Single-residue edits to a nanobody designed against flagellar protein FliT

The target was the flagellar protein FliT from Clostridium, with this sequence: MNELLKEYKDTSLSMVEKVKREEDISSFLKKRDSIINEINSLDIDKQIICDEIKALNIIEIEDELEKLIKNNMLNVKKEIKKIKQSREAYKRYADFNGNALIFSTKR

The starting nanobody, numbered sequentially rather than by an antibody scheme, was: QWQLVESGGGLVQAGGSLRLSCTASGFFLPLLNVGWYRQTAGNEREWVAAISTSGRTDYADSVKGRFTISRDNAKNTVYLQMNSLKPEDTAVYYCAATTSPLGRGVGGNTYWGQGTPVTVSS

This is the structural model for those sequences.
């Protein structure tokens, strides 16, 4: 069990580095799922697992990872907003229609 | 074998309160982000609230100030305190757990409970 939590920690630290470089983390997410499934298959007192999570500082790593991902999400949202504003300006210049056309349903 | 079990649903008058619980058995919640969702007949599930492994919370605009999500890792349980309930809060409420840092569908599995019905009468 301690080895599984150490692997979880190492995977999460790798994810932190990948997010800092704006790299894909999909395989690390799958690995964390696998480790959690292995932990769930063990017949171990949940309080012992919680105590080891605290001792390994896993919650602190999760907090950092969440902050980094939220920041990347905000940057992506800003870029999408810029693209939409450019498309709206072009649409107003050429033949602006801010709404989809509404058609009567025919049989 | 794992399961998530929601409880605490029922019938309540508008303006009333309910506290929902999501308890895991055979499944270790403290490493997971947990969210509450709700669904009315014929509609898609609507996200309501989430709590991260680090305890950060987030809420849908429709419930901010009325609902509070919390977790008790020692009891392997997440709660949703629902105050000032309105008829539009009537739905089946689902607990969901995921390893995804965003609490939704990106690269991780989502584990769902069976749901607990909540009815708010006017």
């Amino acid at each position: 069990m301690n080895e599984l939590l150490k692997e979880y920690k190492d995977t999460s630290l790798s994810m932190v580095e990948k997010v800092k470089r704006e790299e894909d983390i999909s395989s690390f997410l799958k690995k964390r799922d696998s480790i959690i499934n292995e932990i769930n298959s063990l017949d171990i007192d949940k309080q012992i697992i919680c105590d080891e999570i605290k001792a390994l500082n896993i919650i602190e790593i999760e907090d950092e990872l969440e902050k980094l991902i939220k920041n990347n999400m905000l940057n992506v949202k800003k870029e999408i907003k810029k693209i939409k504003q450019s498309r709206e300006a072009y649409k107003r210049y050429a033949d602006f229609n801010g709404n989809a056309l509404i058609f009567s349903t025919k049989r | 074998q794992w399961q998530l079990v929601e409880s605490g649903g029922g019938l309540v008058q508008a303006g009333g309160s309910l506290r929902l619980s999501c308890t895991a058995s055979g499944f270790f919640l403290p490493l997971l982000n947990v969210g509450w969702y709700r669904q009315t007949a014929g509609n898609e599930r609507e996200w309501v609230a989430a709590i991260s492994t680090s305890g950060r919370t987030d809420y849908a605009d429709s419930v901010k100030g009325r609902f509070t999500i919390s977790r008790d890792n020692a009891k392997n349980t997440v709660y949703l305190q629902m105050n000032s309930l309105k008829p539009e809060d009537t739905a089946v409420y689902y607990c969901a757990a995921t390893t995804s840092p965003l609490g939704r569908g990106v690269g991780g599995n989502t584990y769902w409970g069976q749901g607990t019905p909540v009815t708010v009468s006017s």

All structures and outcomes here were predictions, with no measurement of affinity behind them.

The first step changed binder Gly107 to Ile in CDR3, where the glycine only grazed target Leu29. The variant was level with the starting design by the score and was not kept. Isoleucine also made only marginal contact with Leu29, so its added hydrophobic surface probably went largely unused.

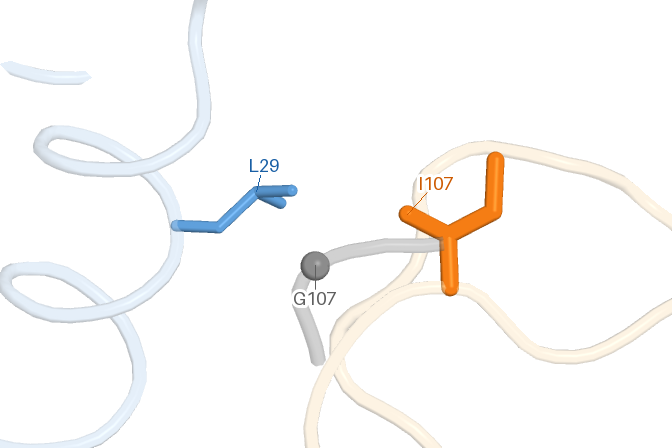
Gly107 to Ile beside target Leu29, with the old binder laid onto the new pose, the old residue in gray, the new side chain in orange and the target in blue. These views use one predicted model apiece and draw its polar contacts as dashes; the text follows the consensus of the predictions, so the two can differ.

In CDR2, binder Thr53 packed against target Glu62, and the second step changed Thr53 to Ser. The score was essentially unchanged, and threonine stayed. Serine merely brushed target Ile59 and Glu62, and binder Ser54 lost its hydrogen bond to target Asp63. Neither the threonine methyl group nor that bond appeared essential.

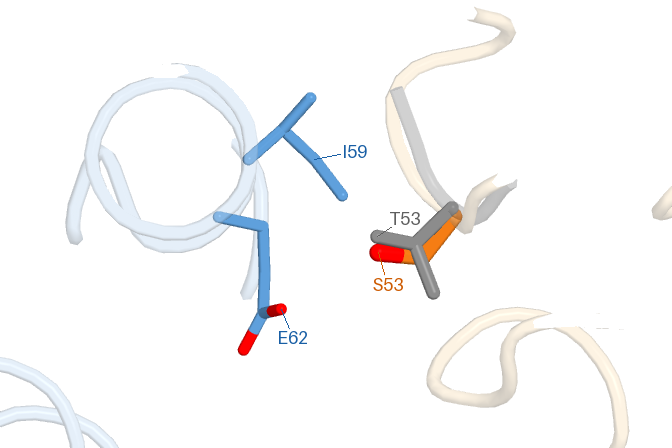
Thr53 to Ser, with target Ile59 and Glu62.

The third step, Gly108 to Phe, replaced a CDR3 residue in faint contact with target Leu29 and Asp33. The result was neither superior nor inferior by the score and was set aside. The ring found no steady partner, the pose shifted, and binder Leu102 lost its packing on target Met73. An aromatic group apparently offered little without a surface to rest on.

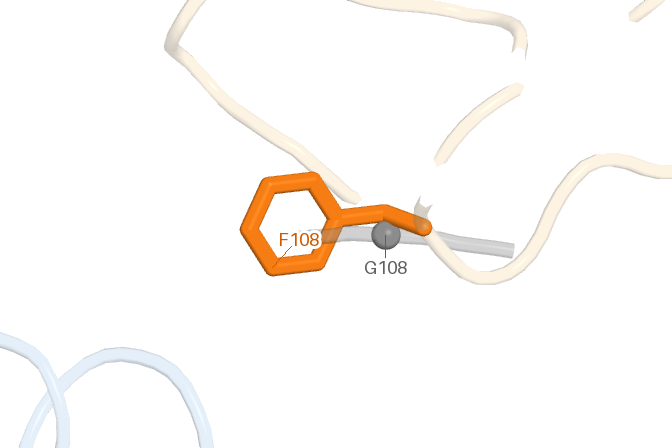
Gly108 to Phe, with the old binder laid onto the new pose and no target residue near enough to draw.

Next came Tyr111 to Leu, at a CDR3 position that lightly touched target Asn37. The two designs scored alike, so tyrosine remained. Leucine made no lasting target contact. In a shifted pose, binder Trp2 packed on target Asn40, binder Thr53 traded its packing on target Glu62 for hydrogen bonds to Glu62 and Glu66, and binder Ser54 lost its bond to target Asp63. These gains and losses may have cancelled.

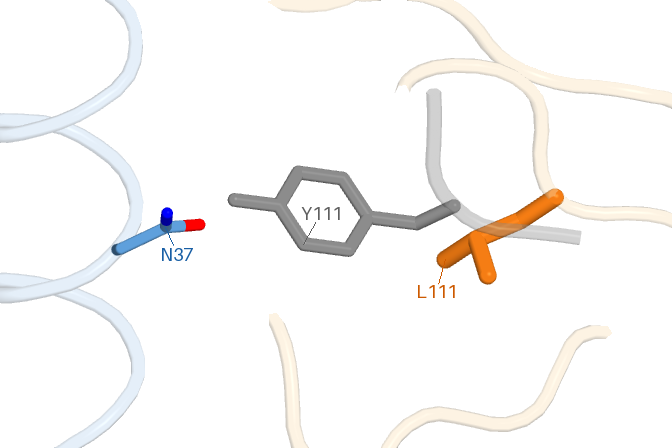
Tyr111 to Leu, with target Asn37.

The fifth step changed the same binder residue, Tyr111, to Val, again removing the ring that skimmed target Asn37. This too was a tie by the score and was not carried forward. Valine had no stable target contact, while binder Trp2 gained packing on target Asn37 and Asn40, and binder Ser54 again lost its bond to target Asp63. With three side chains performing alike, position 111 seemed peripheral.

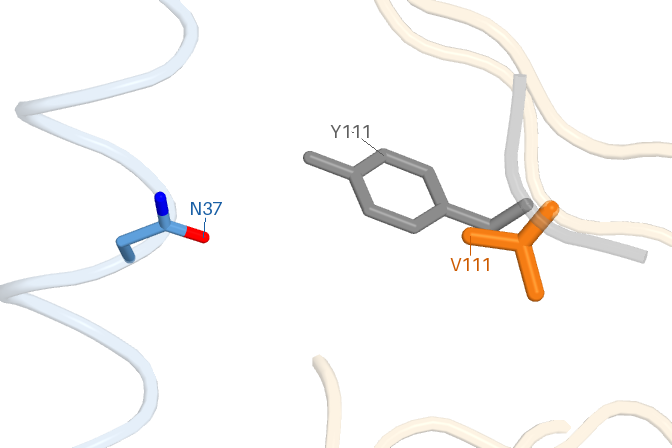
Tyr111 to Val, with target Asn37.

In CDR1, binder Leu32 rested on target Ile36. Changing Leu32 to Phe left the score about where it was, and leucine was retained. Phenylalanine packed on the same isoleucine, but the pose moved. Binder Asn33 gained contact with target Phe103, while binder Thr53 and Thr99 lost packing on target Glu62 and Asp33, respectively. Either hydrophobic side chain seemed able to cover Ile36.

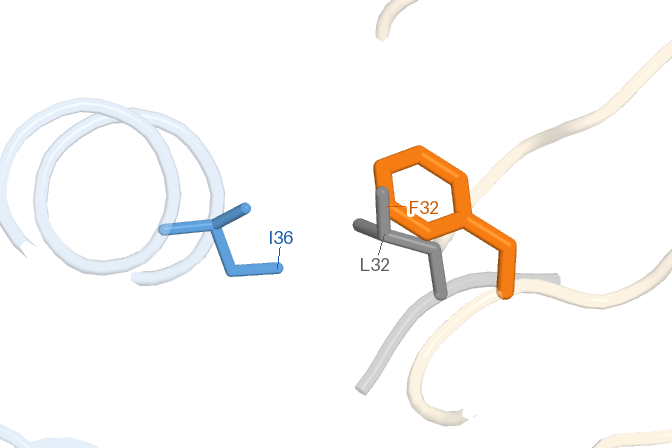
Leu32 to Phe, with target Ile36.

The seventh step returned to the binder glycine at the edge of target Leu29, changing Gly107 to Val. By the score the variant was equivalent to the starting design, which remained the best design so far. Unlike isoleucine, valine did pack on Leu29, but this extra hydrophobic contact was presumably too minor to matter.

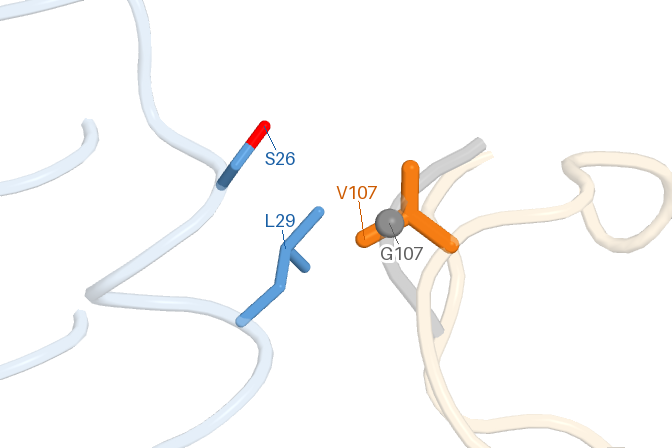
Gly107 to Val, with target Ser26 and Leu29.

The eighth step changed Leu31 to Tyr in CDR1, where leucine packed among target Tyr8, Ile36 and Ile53. The variant was far inferior by the score and was discarded. No reliable pose was predicted, so its contacts could not be read. The hydrophobic patch that accommodated leucine probably lacked room for a longer, rigid ring, or a partner for its hydroxyl group.

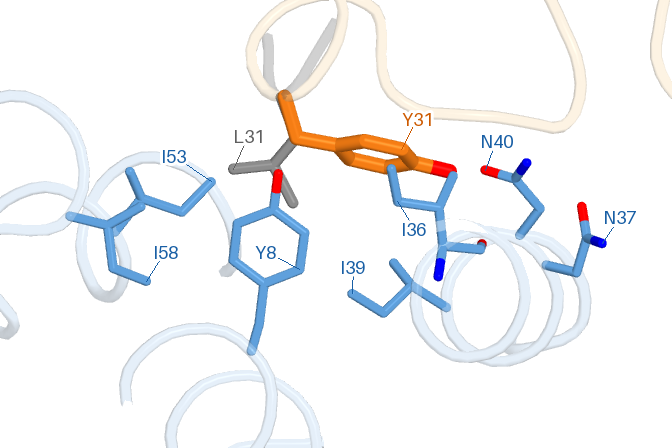
Leu31 to Tyr laid onto the earlier design's pose, among target residues including Tyr8, Ile36, Ile39 and Ile53.

Binder Ser52 in CDR2 formed a hydrogen bond with target Glu66, and the ninth step changed Ser52 to Asn. The score did not clearly separate the designs, so serine stayed. Asparagine kept the bond and also packed on Glu66. However, binder Ser54 lost its hydrogen bond to that glutamate, binder Arg56 lost its packing there, and binder Thr53 no longer packed on target Glu62. The larger amide seemed to gain contact at its neighbours' expense.

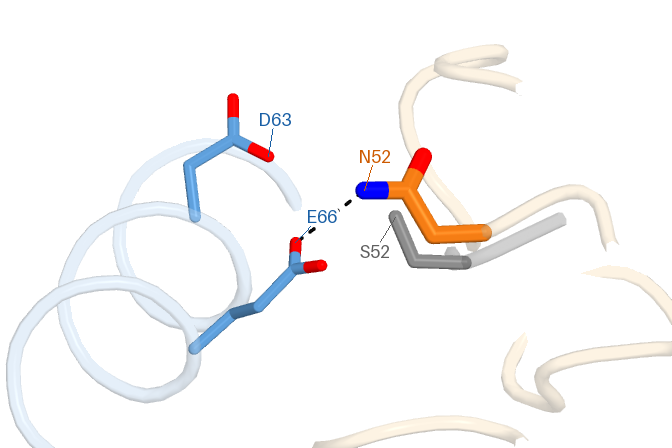
Ser52 to Asn, with target Asp63 and Glu66.

The tenth step changed binder Ser54 to Asp. The serine had hydrogen-bonded to target Asp63 and Glu66 and lain against Asp63. By the score, the edit gave a greatly inferior design, which was dropped. The variant could not be placed on the target with confidence. Charge repulsion was the likely cause, since a hydrogen-bond donor beside two carboxylates had become a carboxylate itself, with target Glu62 also nearby.

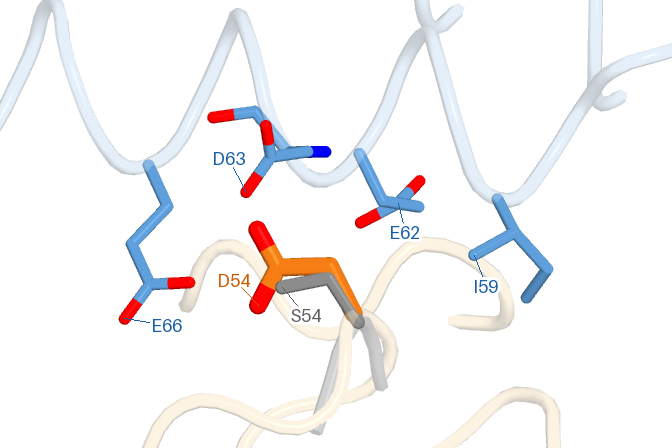
Ser54 to Asp laid onto the earlier design's pose, with target Ile59, Glu62, Asp63 and Glu66.

The eleventh step changed Pro30 to Val in CDR1, where proline packed on target Cys50. This variant was superior by the score and became the best design so far. Valine reached both Cys50 and target Ile53. As the pose shifted, binder Phe28 left those two residues and gained packing on target Asn40, and binder Arg56 lost packing on target Glu66. The branched side chain may have fitted this nonpolar surface better, and removing the proline ring may also have let the loop settle differently.

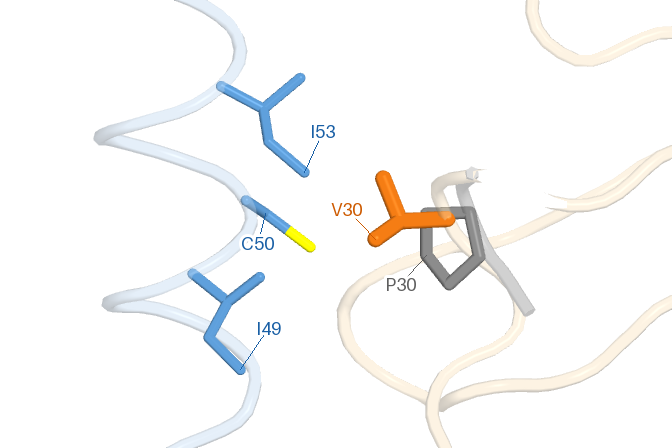
Pro30 to Val, with target Ile49, Cys50 and Ile53.

With Val30 in place, binder Phe28 packed against target Ile39, Asn40, Lys46 and Ile49 and made a backbone hydrogen bond to Asn40. Changing Phe28 to Asn proved inferior by the score, and phenylalanine was kept. Asparagine preserved the backbone bond but none of the packing, although binder Leu31 gained contact with target Ile36. A small polar group apparently could not replace the broad nonpolar face of the ring.

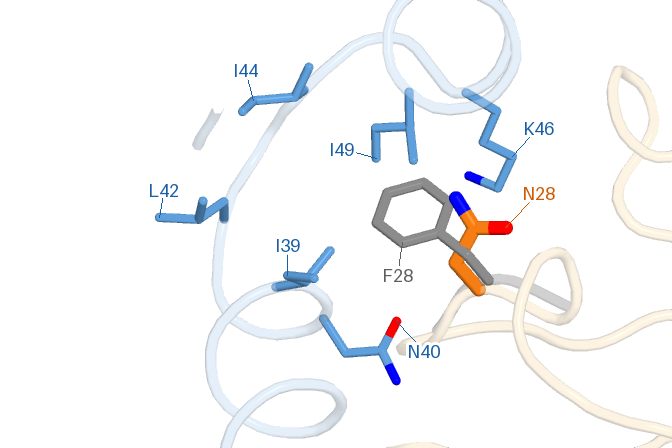
Phe28 to Asn, with target residues including Ile39, Asn40, Lys46 and Ile49.

The thirteenth step changed binder Val30 to Tyr, at the site contacting target Cys50 and Ile53. Tyrosine was inferior to valine by the score and was not adopted. It kept both contacts and added target Ile49, while binder Leu31 and Arg56 gained packing on target Ile36 and Glu66, respectively. These contacts did not explain the decline, though the bulky ring may have been awkward to accommodate.

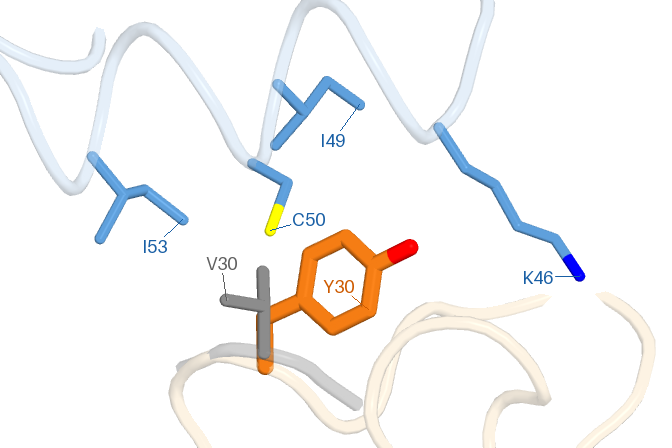
Val30 to Tyr, with target Lys46, Ile49, Cys50 and Ile53.

In CDR3, binder Thr99 hydrogen-bonded to target Asp33 and packed on both Asp33 and Ile36. The fourteenth step changed Thr99 to Ser. Far superior by the score, this variant became the best design so far, carrying both Val30 and Ser99. Serine kept the hydrogen bond and gave up the packing. The pose shifted, with binder Phe28 reaching target Ile44 and binder Ser54 adding a backbone hydrogen bond to target Glu66. Removing one methyl group may have allowed the other two loops to seat more closely.

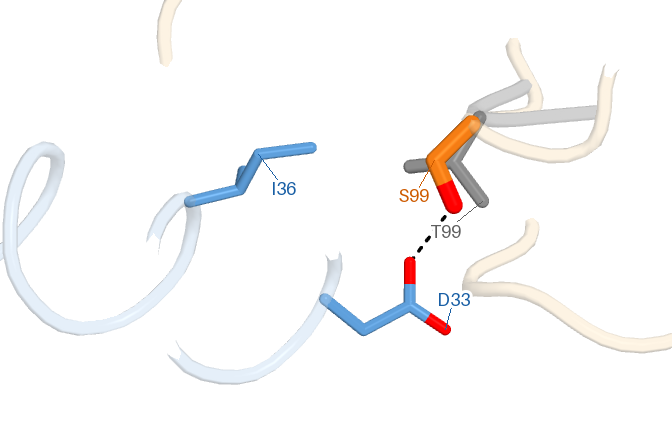
Thr99 to Ser, with target Asp33 and Ile36.

The fifteenth step changed Asp58 to Asn in CDR2, where aspartate had only a glancing contact with target Lys106. The variant was on a par with the best design so far by the score, and aspartate stayed. Asparagine made no persistent target contact, the pose moved, and binder Ser54 lost its backbone bond to target Glu66. Any attraction between the aspartate and the lysine had probably contributed little.

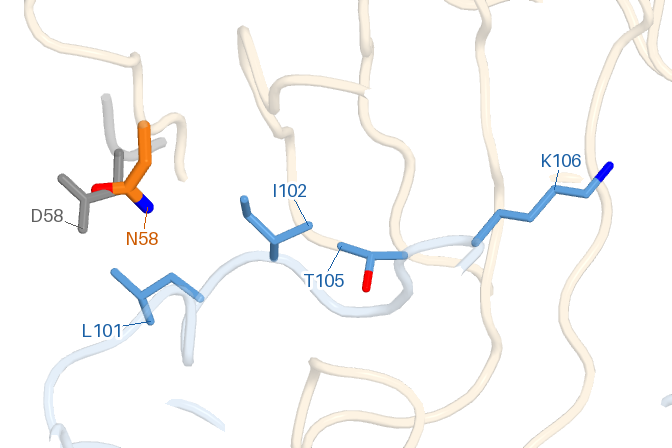
Asp58 to Asn, with target Leu101, Ile102, Thr105 and Lys106.

The sixteenth step changed binder Val30 to Met, replacing the valine that lay against target Cys50 and Ile53. The design came out inferior by the score, so valine remained. Methionine packed on the same pair, but the pose shifted and binder Phe28 lost contact with target Ile44. Together with the tyrosine result, this suggested that the site preferred a compact side chain.

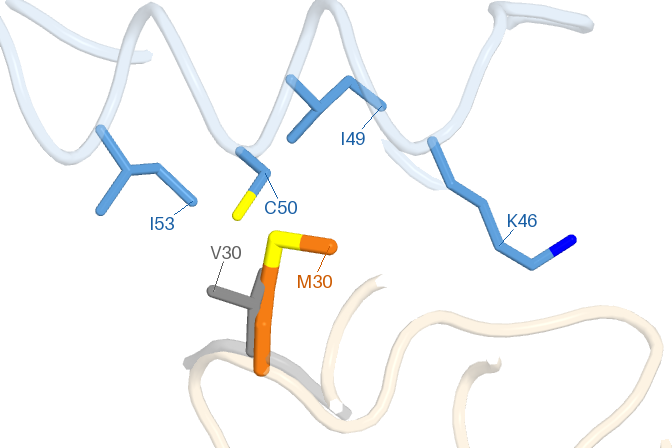
Val30 to Met, with target Lys46, Ile49, Cys50 and Ile53.

The best design overall combined Pro30 to Val with Thr99 to Ser. It was far superior to the starting design by the score, and its interface was predicted with confidence. Its sequence was: QWQLVESGGGLVQAGGSLRLSCTASGFFLVLLNVGWYRQTAGNEREWVAAISTSGRTDYADSVKGRFTISRDNAKNTVYLQMNSLKPEDTAVYYCAATSSPLGRGVGGNTYWGQGTPVTVSS

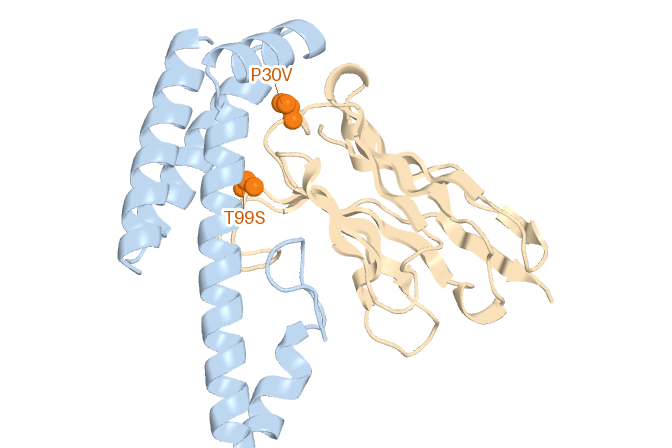
The whole final complex, with the target in pale blue, the binder in pale orange, and the edited Val30 and Ser99 side chains as orange spheres.

Overall, the predictions favored a CDR1 that covered the target's hydrophobic helical surface with side chains of closely matched size. Binder position 28 did better with an aromatic ring than with a small amide, and Phe28 finally spanned target Ile39, Asn40, Ile44, Lys46 and Ile49. At binder position 30, compact valine against target Cys50 and Ile53 was preferred to proline, tyrosine and methionine. Binder position 31 favored leucine against target Tyr8, Ile36 and Ile53, whereas position 32 accepted leucine or phenylalanine.

Opposite target Asp63 and Glu66, the favored design presented hydrogen-bond donors at binder positions 52 and 54 and salt bridges from Arg56, although the arginine was never varied. Binder position 99 did best with serine, which offered a hydroxyl to target Asp33 without the bulk of threonine. Other modelled contacts went untested, including those of binder Pro101 and Leu102 around target Ile69, and of framework Tyr37 and Trp47 with target Asn99 and Ala100.

The predictions argued most strongly against a negative charge at binder position 54 and tyrosine at 31, and also against enlarging Val30 or replacing Phe28 with a small polar residue. Edits at the marginal positions 58, 107, 108 and 111 brought no gain. They favored well-fitted nonpolar groups in CDR1 and small donors facing the target's acidic residues over added bulk or additional contacts alone.